User: The target is a DUF3781 domain-containing protein from the Terrabacteria group.

Target sequence: MKKLIENLDKLHTTELGKIRILRNLEIENTDVVGYCKTIIKDPLSTITEKGKNFYISKADITLTVNKHSYTIITAHKKK

Starting minibinder: MNAETKKALKLLEEMIDEFKYMMDSEEKERRYKKMGLEVYEKVKKGELSPKEGIEKMFEIMEEGEEENIKEVEEEEEEEQ

Structure prediction before any mutation:
């Protein structure tokens, strides 16, 4: 749990990940990594570790971050 | 094969490879990779346009994300 927060400086994504995150969250071109960091830092978020990934949930949004590389793989918004 | 189709097939290959990161089990990884390969082949055969193929692949990835999240939520409820 705190391991992810202590390693936020390693957080990154790929070009495909950026496109997927923007599409899935229906947000405009912004600092995707920075936006995700604000969600992860939010004390209202819930951080769960399962398998290869951290899952960070806040409200209707869930982020998936690889726990080894700190790559933001995707984001999901509840419909 | 035209350039648009070649570019789409390369992107679809990259998206298929991401299932190894996205899925938390080998069974899910294999299942979602199979679904992705079906889309890849349809685009290659011309049964889906490059745009349709890429959009369908995003939908498939979202289904996998939902499956993962649902399982995480169910496990948290059971522990309470």
């Amino acid at each position: 749990m705190k391991k992810l927060i202590e390693n936020l400086d390693k957080l990154h994504t790929t070009e495909l990940g950026k496109i997927r995150i923007l599409r899935n969250l229906e947000i405009e071109n912004t600092d995707v990594v920075g936006y995700c960091k604000t969600i992860i830092k939010d004390p209202l978020s819930t951080i769960t570790e399962k398998g290869k990934n951290f899952y960070i949930s806040k409200a209707d949004i869930t982020l998936t971050v690889n726990k080894h590389s700190y790559t933001i793989i995707t984001a999901h918004k509840k419909k | 094969m035209n350039a648009e189709t070649k570019k789409a097939l390369k992107l679809l290959e990259e998206m298929i490879d991401e299932f190894k990161y996205m899925m938390d089990s080998e069974e899910k990884e294999r299942r979602y990779k199979k679904m992705g390969l079906e889309v890849y082949e349809k685009v290659k055969k011309g049964e889906l346009s490059p745009k349709e193929g890429i959009e369908k692949m995003f939908e498939i990835m979202e289904e996998g994300e939902e499956e993962n999240i649902k399982e995480v939520e169910e496990e948290e409820e059971e522990e309470q």

Every structure and binding effect here is a computational prediction, not a measurement.

The first variant swaps E65R and E76P in the binder's third helix. E65 hydrogen-bonds to and rests on the target's T74, and E76 hydrogen-bonds to its T48. What does this do to the predicted strength of the complex?

Model: It weakens it greatly, leaving no reliable pose, so the starting design remains the parent. Arginine may be repelled by the target's nearby R20, and proline may disrupt the helix.

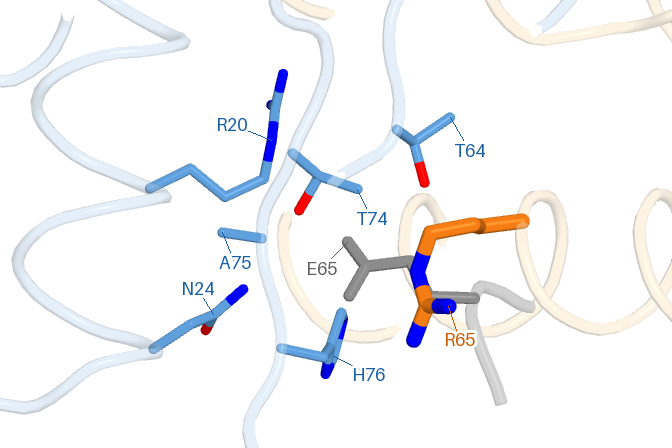
E65R near the target's R20, T74 and H76, with the old side chain gray, the new one orange and target residues blue. Dashes in these pictures mark polar contacts in a single prediction; the text goes by what most predictions agree on, which may be fewer bonds.

User: Next are E29D and E62D. E29, in helix 2, has no stable target contact, while E62, in helix 3, grazes the target's R23 and H76. How is the computed favourability of binding affected?

Model: It is essentially unaffected, and the parent stays. D29 still has no stable contact, and D62 hydrogen-bonds to the target's H76 without evident benefit.

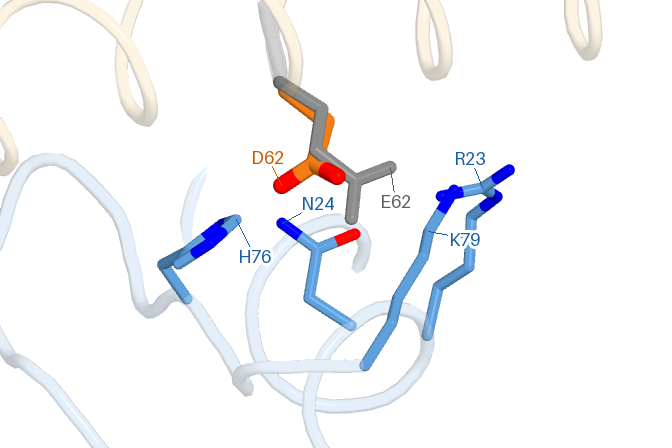
E62D beside the target's R23, N24 and H76.

User: Binder loop residue D24 forms a salt bridge with the target's K50, and F58, in helix 3, lies against its I19, R20 and R23. Do D24Q and F58I weaken predicted binding?

Model: Yes, they do, and both are dropped. The pose becomes uncertain. Glutamine gives up the charge and isoleucine covers less of the target's helix, so either could be responsible.

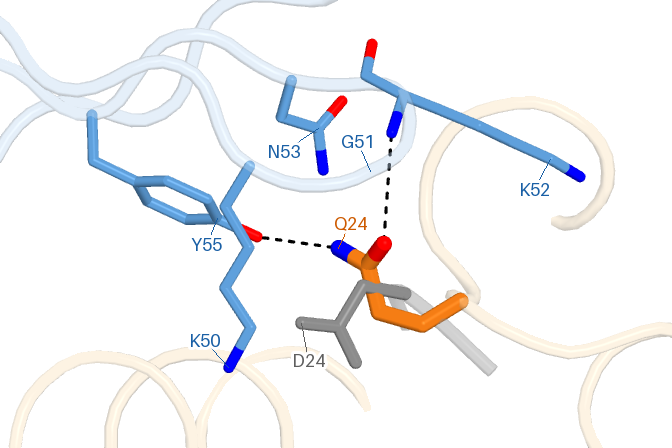
D24Q near the target's K50, K52 and Y55.

User: In binder helix 1, E18 touches the target's L16 and pairs with its R20. In helix 3, E73 pairs with the target's K78. What do E18K and E73R do to the modelled complex?

Model: They weaken it, so the parent stands. No dependable pose emerges, plausibly because both swaps set a positive charge against another.

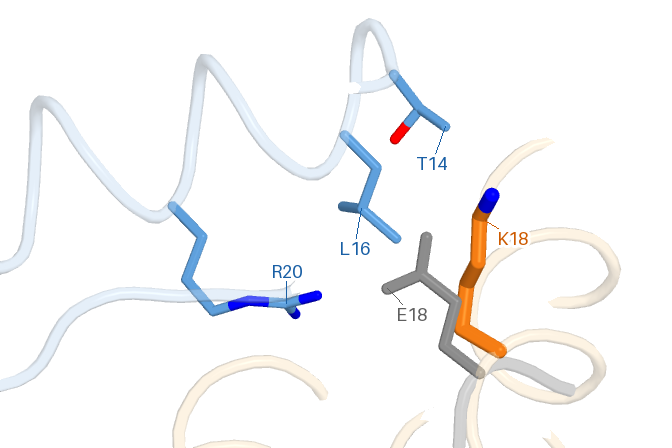
E18K with the target's T14, L16 and R20.

User: In binder helix 3, E55 makes a salt bridge with the target's R23, and V72 sits on its T48, K50 and Y55. How do E55Q and V72E affect predicted favourability?

Model: It goes down, and neither is kept. The binder's placement is unclear, but neutralising a salt bridge or charging a nonpolar contact could each be costly.

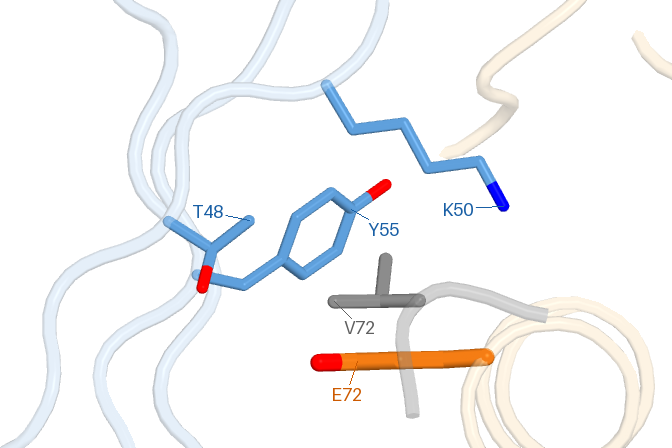
V72E against the target's T48, K50 and Y55.

User: Now D24E joins E62D. The parent's D24 pairs with the target's K50, and its E62 skims R23 and H76. Is binding expected to weaken?

Model: No, it is predicted to strengthen, making this the new parent. E24 hydrogen-bonds to the target's K52 backbone, N53 and Y55, and D62 to its H76. Binder E18 leaves the target's L16, and binder E73 loses its bridge to K78. Since E62D changed little earlier, glutamate's longer reach at position 24 probably explains the gain.

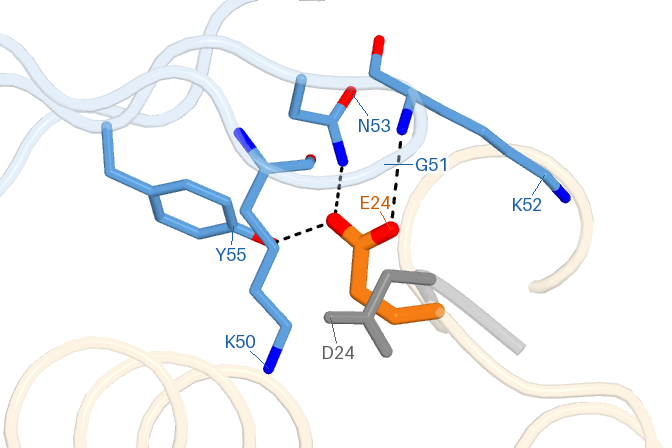
D24E among the target's K50, K52, N53 and Y55.

User: Binder F58 covers the target's I19, R20 and R23, and E66, further along helix 3, leans on its H76. What do F58E and E66L do to computed binding strength?

Model: They reduce it sharply and are discarded. There is no trustworthy pose. Glutamate could pair with the arginines but probably cannot replace the ring's broad packing, though E66L may also contribute.

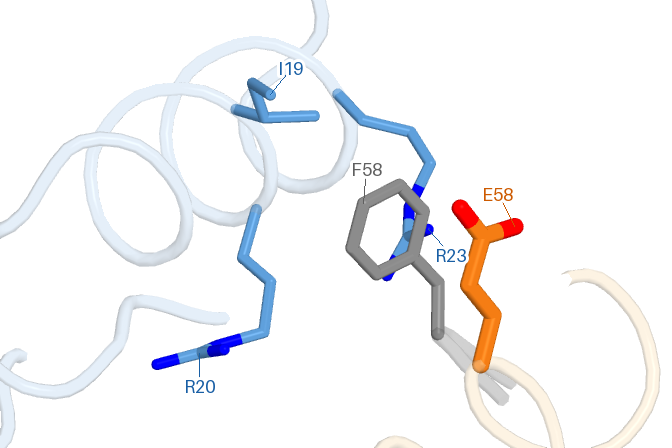
F58E facing the target's I19, R20 and R23.

User: In binder helix 1, E14 touches the target's L16 and M22 its I73. How does predicted favourability respond to E14R and M22L?

Model: It falls, so the parent is unchanged. R14 pairs with the target's E15 and L22 contacts its I73 and T74, but binder F58 loses touch with the target's I19. That loss may outweigh the additions.

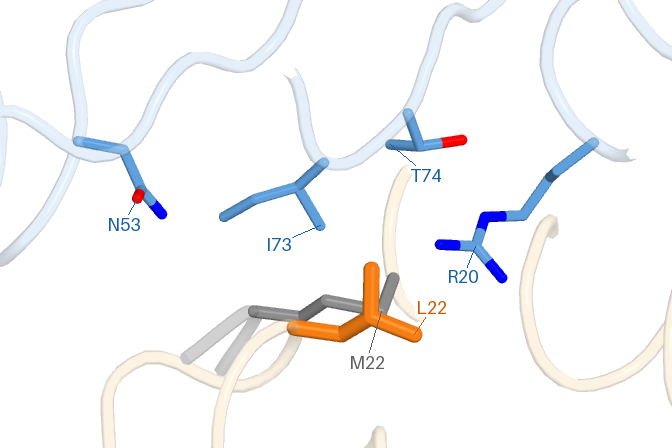
M22L near the target's I73 and T74.

User: In binder helix 3, D62 hydrogen-bonds to the target's H76, and N68 rests on its Y55. Do D62S and N68Y weaken modelled binding?

Model: Yes, severely, and neither carries forward. The pose is unresolved. Tyrosine may crowd the target's Y55, while serine removes an acid from a basic neighbourhood.

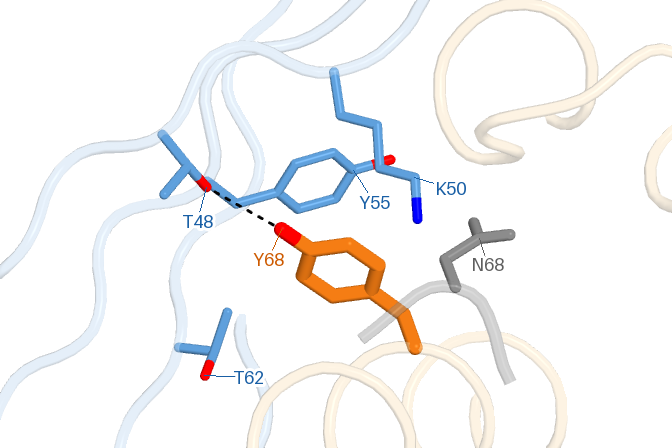
N68Y beside the target's K50, Y55 and T62.

User: Binder E18 and E55 form salt bridges with the target's R20 and R23, respectively. What do E18D and E55L do to the predicted complex?

Model: They weaken it, and the parent holds. D18 keeps its bridge, whereas L55 merely lies against the target's R23. Together with the E55Q variant, this suggests position 55 needs its charge, though neither swap is isolated.

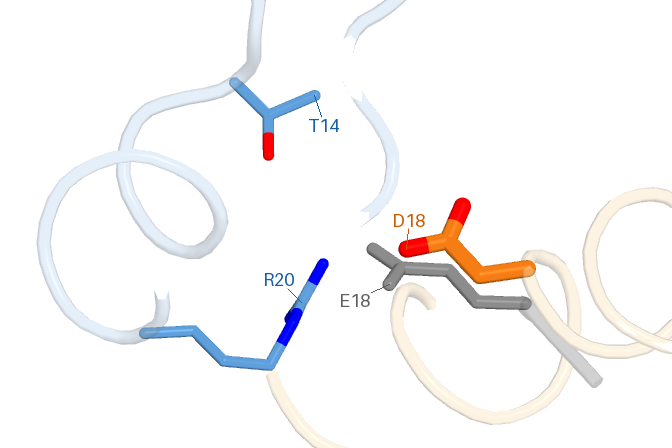
E18D with the target's T14 and R20.

User: Then come E18V and M22E. Binder E18 pairs with the target's R20, and M22 contacts its I73. What happens to computed favourability?

Model: It goes up, and this becomes the parent. V18 only brushes the target's L16, R20 and I73, while E22 takes over the R20 salt bridge and still touches I73. Binder D62 shifts its hydrogen bond from the target's H76 to N24. Position 22 may be the better place for the acid, since one side chain there serves both contacts.

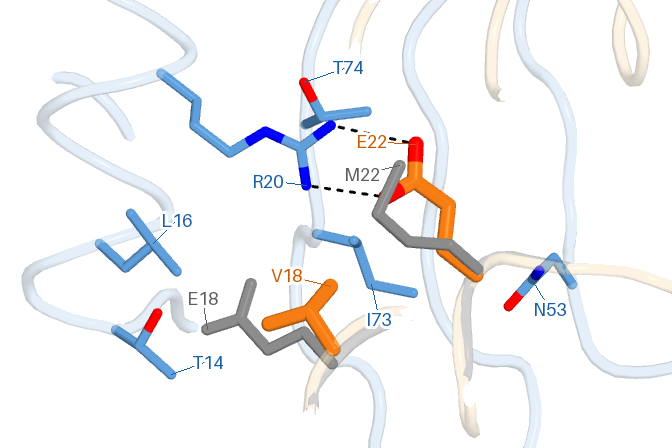
M22E and E18V around the target's L16, R20 and I73.

User: With V18 making those light contacts and E22 engaging the target's R20 and I73, do V18T and E22Y weaken predicted binding?

Model: Yes, greatly, so both are set aside. T18 grazes the target's L16 and R20. Y22 touches its I73, hydrogen-bonds to R20 and makes a backbone bond to N53. Those contacts apparently cannot replace the salt bridge, although threonine's polarity may matter too.

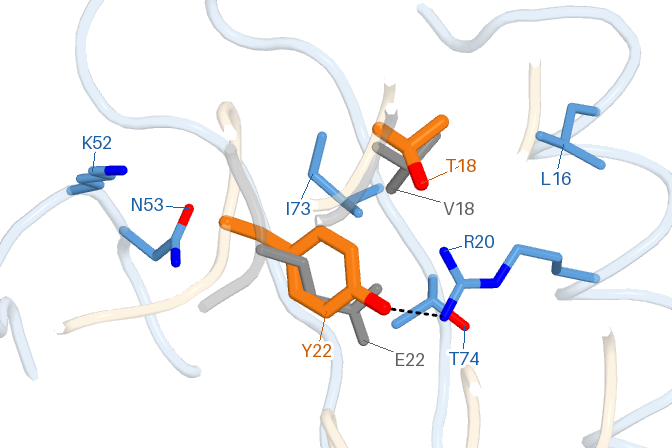
E22Y and V18T near the target's R20, N53 and I73.

User: Binder Y21, in helix 1, has a backbone hydrogen bond to the target's N53. E65 now hydrogen-bonds to the target's T64 and rests on T74. What do Y21V and E65T do to modelled binding strength?

Model: They increase it, giving a new parent. V21 sits on the target's I73, and T65 hydrogen-bonds to its R20 while touching T74 and H76. Binder E22 picks up the backbone bond to N53, and E24 settles against the target's G51. The smaller side chains may allow a closer fit, but their contributions cannot be separated.

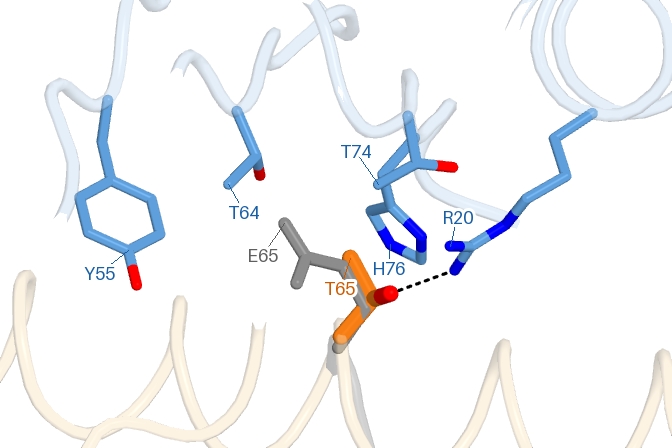
E65T among the target's R20, T64, T74 and H76.

User: Binder E22 now engages the target's R20, N53 and I73, and I69, in helix 3, lies on its Y55, T62 and H76. How do E22D and I69F affect expected favourability?

Model: It drops steeply, and the parent stays. D22 retains only the salt bridge, and F69 contacts the target's K78 instead. Binder E24 loses the target's G51 and K52, and binder T65 loses T74. A shorter acid and a bulkier ring may together unseat the binder.

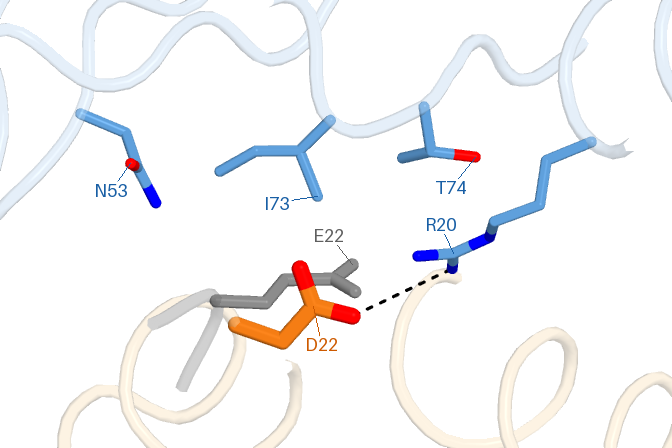
E22D with the target's R20, N53 and I73.

User: Late in binder helix 3, E74 has no stable target contact, while E75 lies against and pairs with the target's K50. Do E74R and E75S weaken predicted binding?

Model: No, it looks unaffected, and the parent is retained. R74 makes no lasting contact, and S75 hydrogen-bonds to the target's K50, which seems an adequate substitute.

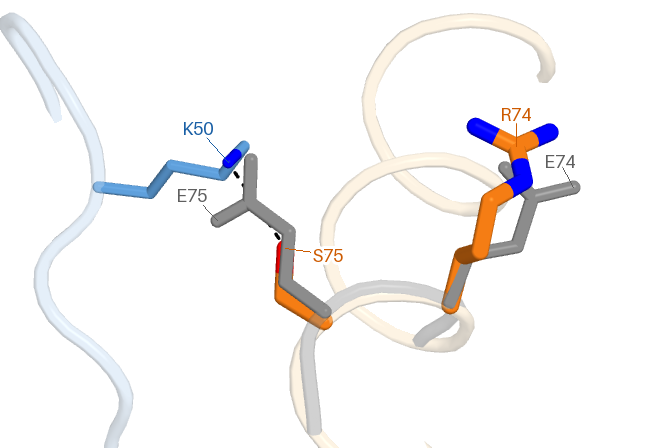
E75S and E74R, shown with the target's K50.

User: Binder M15, in helix 1, contacts the target's L16, and E76 rests on and hydrogen-bonds to its T48. What do M15D and E76K do to the computed complex?

Model: They weaken it greatly and are not kept. D15 still touches the target's L16, hydrogen-bonds to T14 and pairs with R20, while K76 only skims T46 and T48. Binder L11 and E14 gain contacts around the target's T14, E15 and L16, but binder K20, V21 and E22 lose their links to K52, I73 and R20, respectively. The new acid may draw helix 1 out of position by competing for the target's R20.

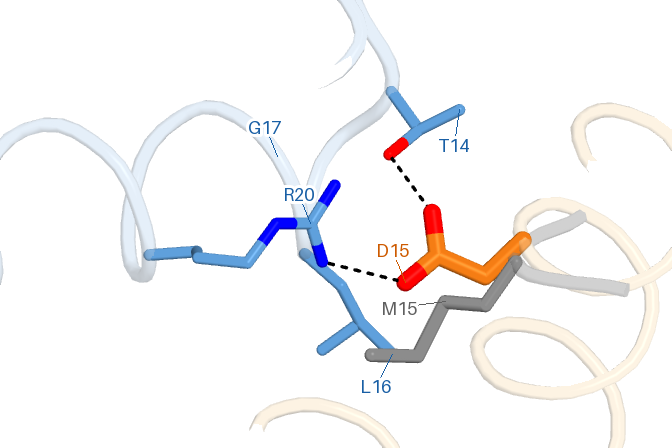
M15D near the target's T14, L16 and R20, with the old binder overlaid on the new pose.

User: Binder M35, in helix 2, has no stable target contact, and E75 pairs with the target's K50. How do M35K and E75S affect predicted favourability?

Model: It stays about the same, as does the parent. K35 remains uninvolved, S75 again hydrogen-bonds to the target's K50, and binder V21 gains a backbone bond to the target's K52. The charge at position 75 again looks dispensable.

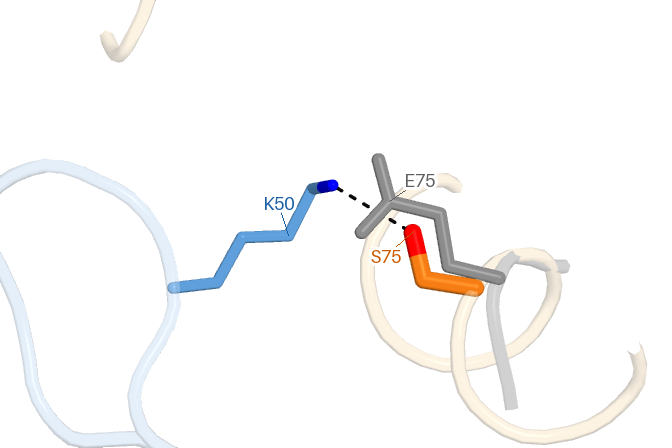
E75S beside the target's K50.

User: Which design is best overall?

Model: The parent carrying E18V, Y21V, M22E, D24E, E62D and E65T. It is predicted to bind far better than the start, with a confidently modelled interface.

Final sequence: MNAETKKALKLLEEMIDVFKVEMESEEKERRYKKMGLEVYEKVKKGELSPKEGIEKMFEIMDEGTEENIKEVEEEEEEEQ

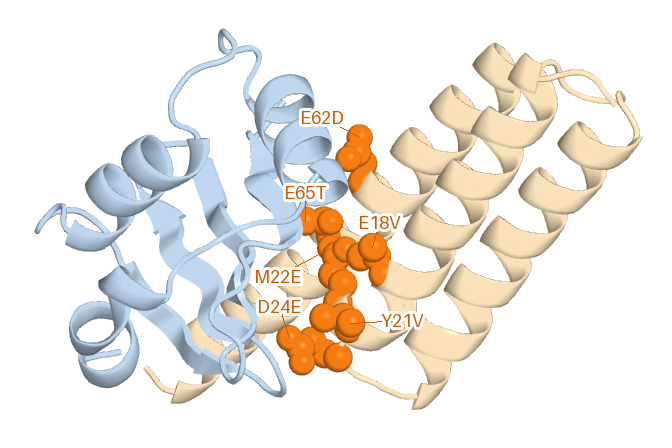
The final complex, with the target pale blue, the binder pale orange and side chains that differ from the start as orange spheres.

User: What does this target want from a binder?

Model: The predictions favor well-placed acids around snug nonpolar contacts, though paired swaps leave most individual roles inferred. Glutamate at binder position 22 reaches the target's R20 and I73, and at 24 it reaches K52, N53 and Y55. Binder E55 supplies an acid for the target's R23, and E76 a hydrogen bond to its T48.

For packing, they favor binder F58 on the target's helix, M15 on its L16, and compact V21, T65, I69 and V72 on its strands. Binder position 75 tolerates serine, and the changes tried at 29, 35 and 74 matter little.

They disfavor positive charges at binder positions 18, 65, 73 and 76, proline at 76, acids at 15, 58 or 72, aromatic rings at 68 or 69, and shortening or neutralising E22.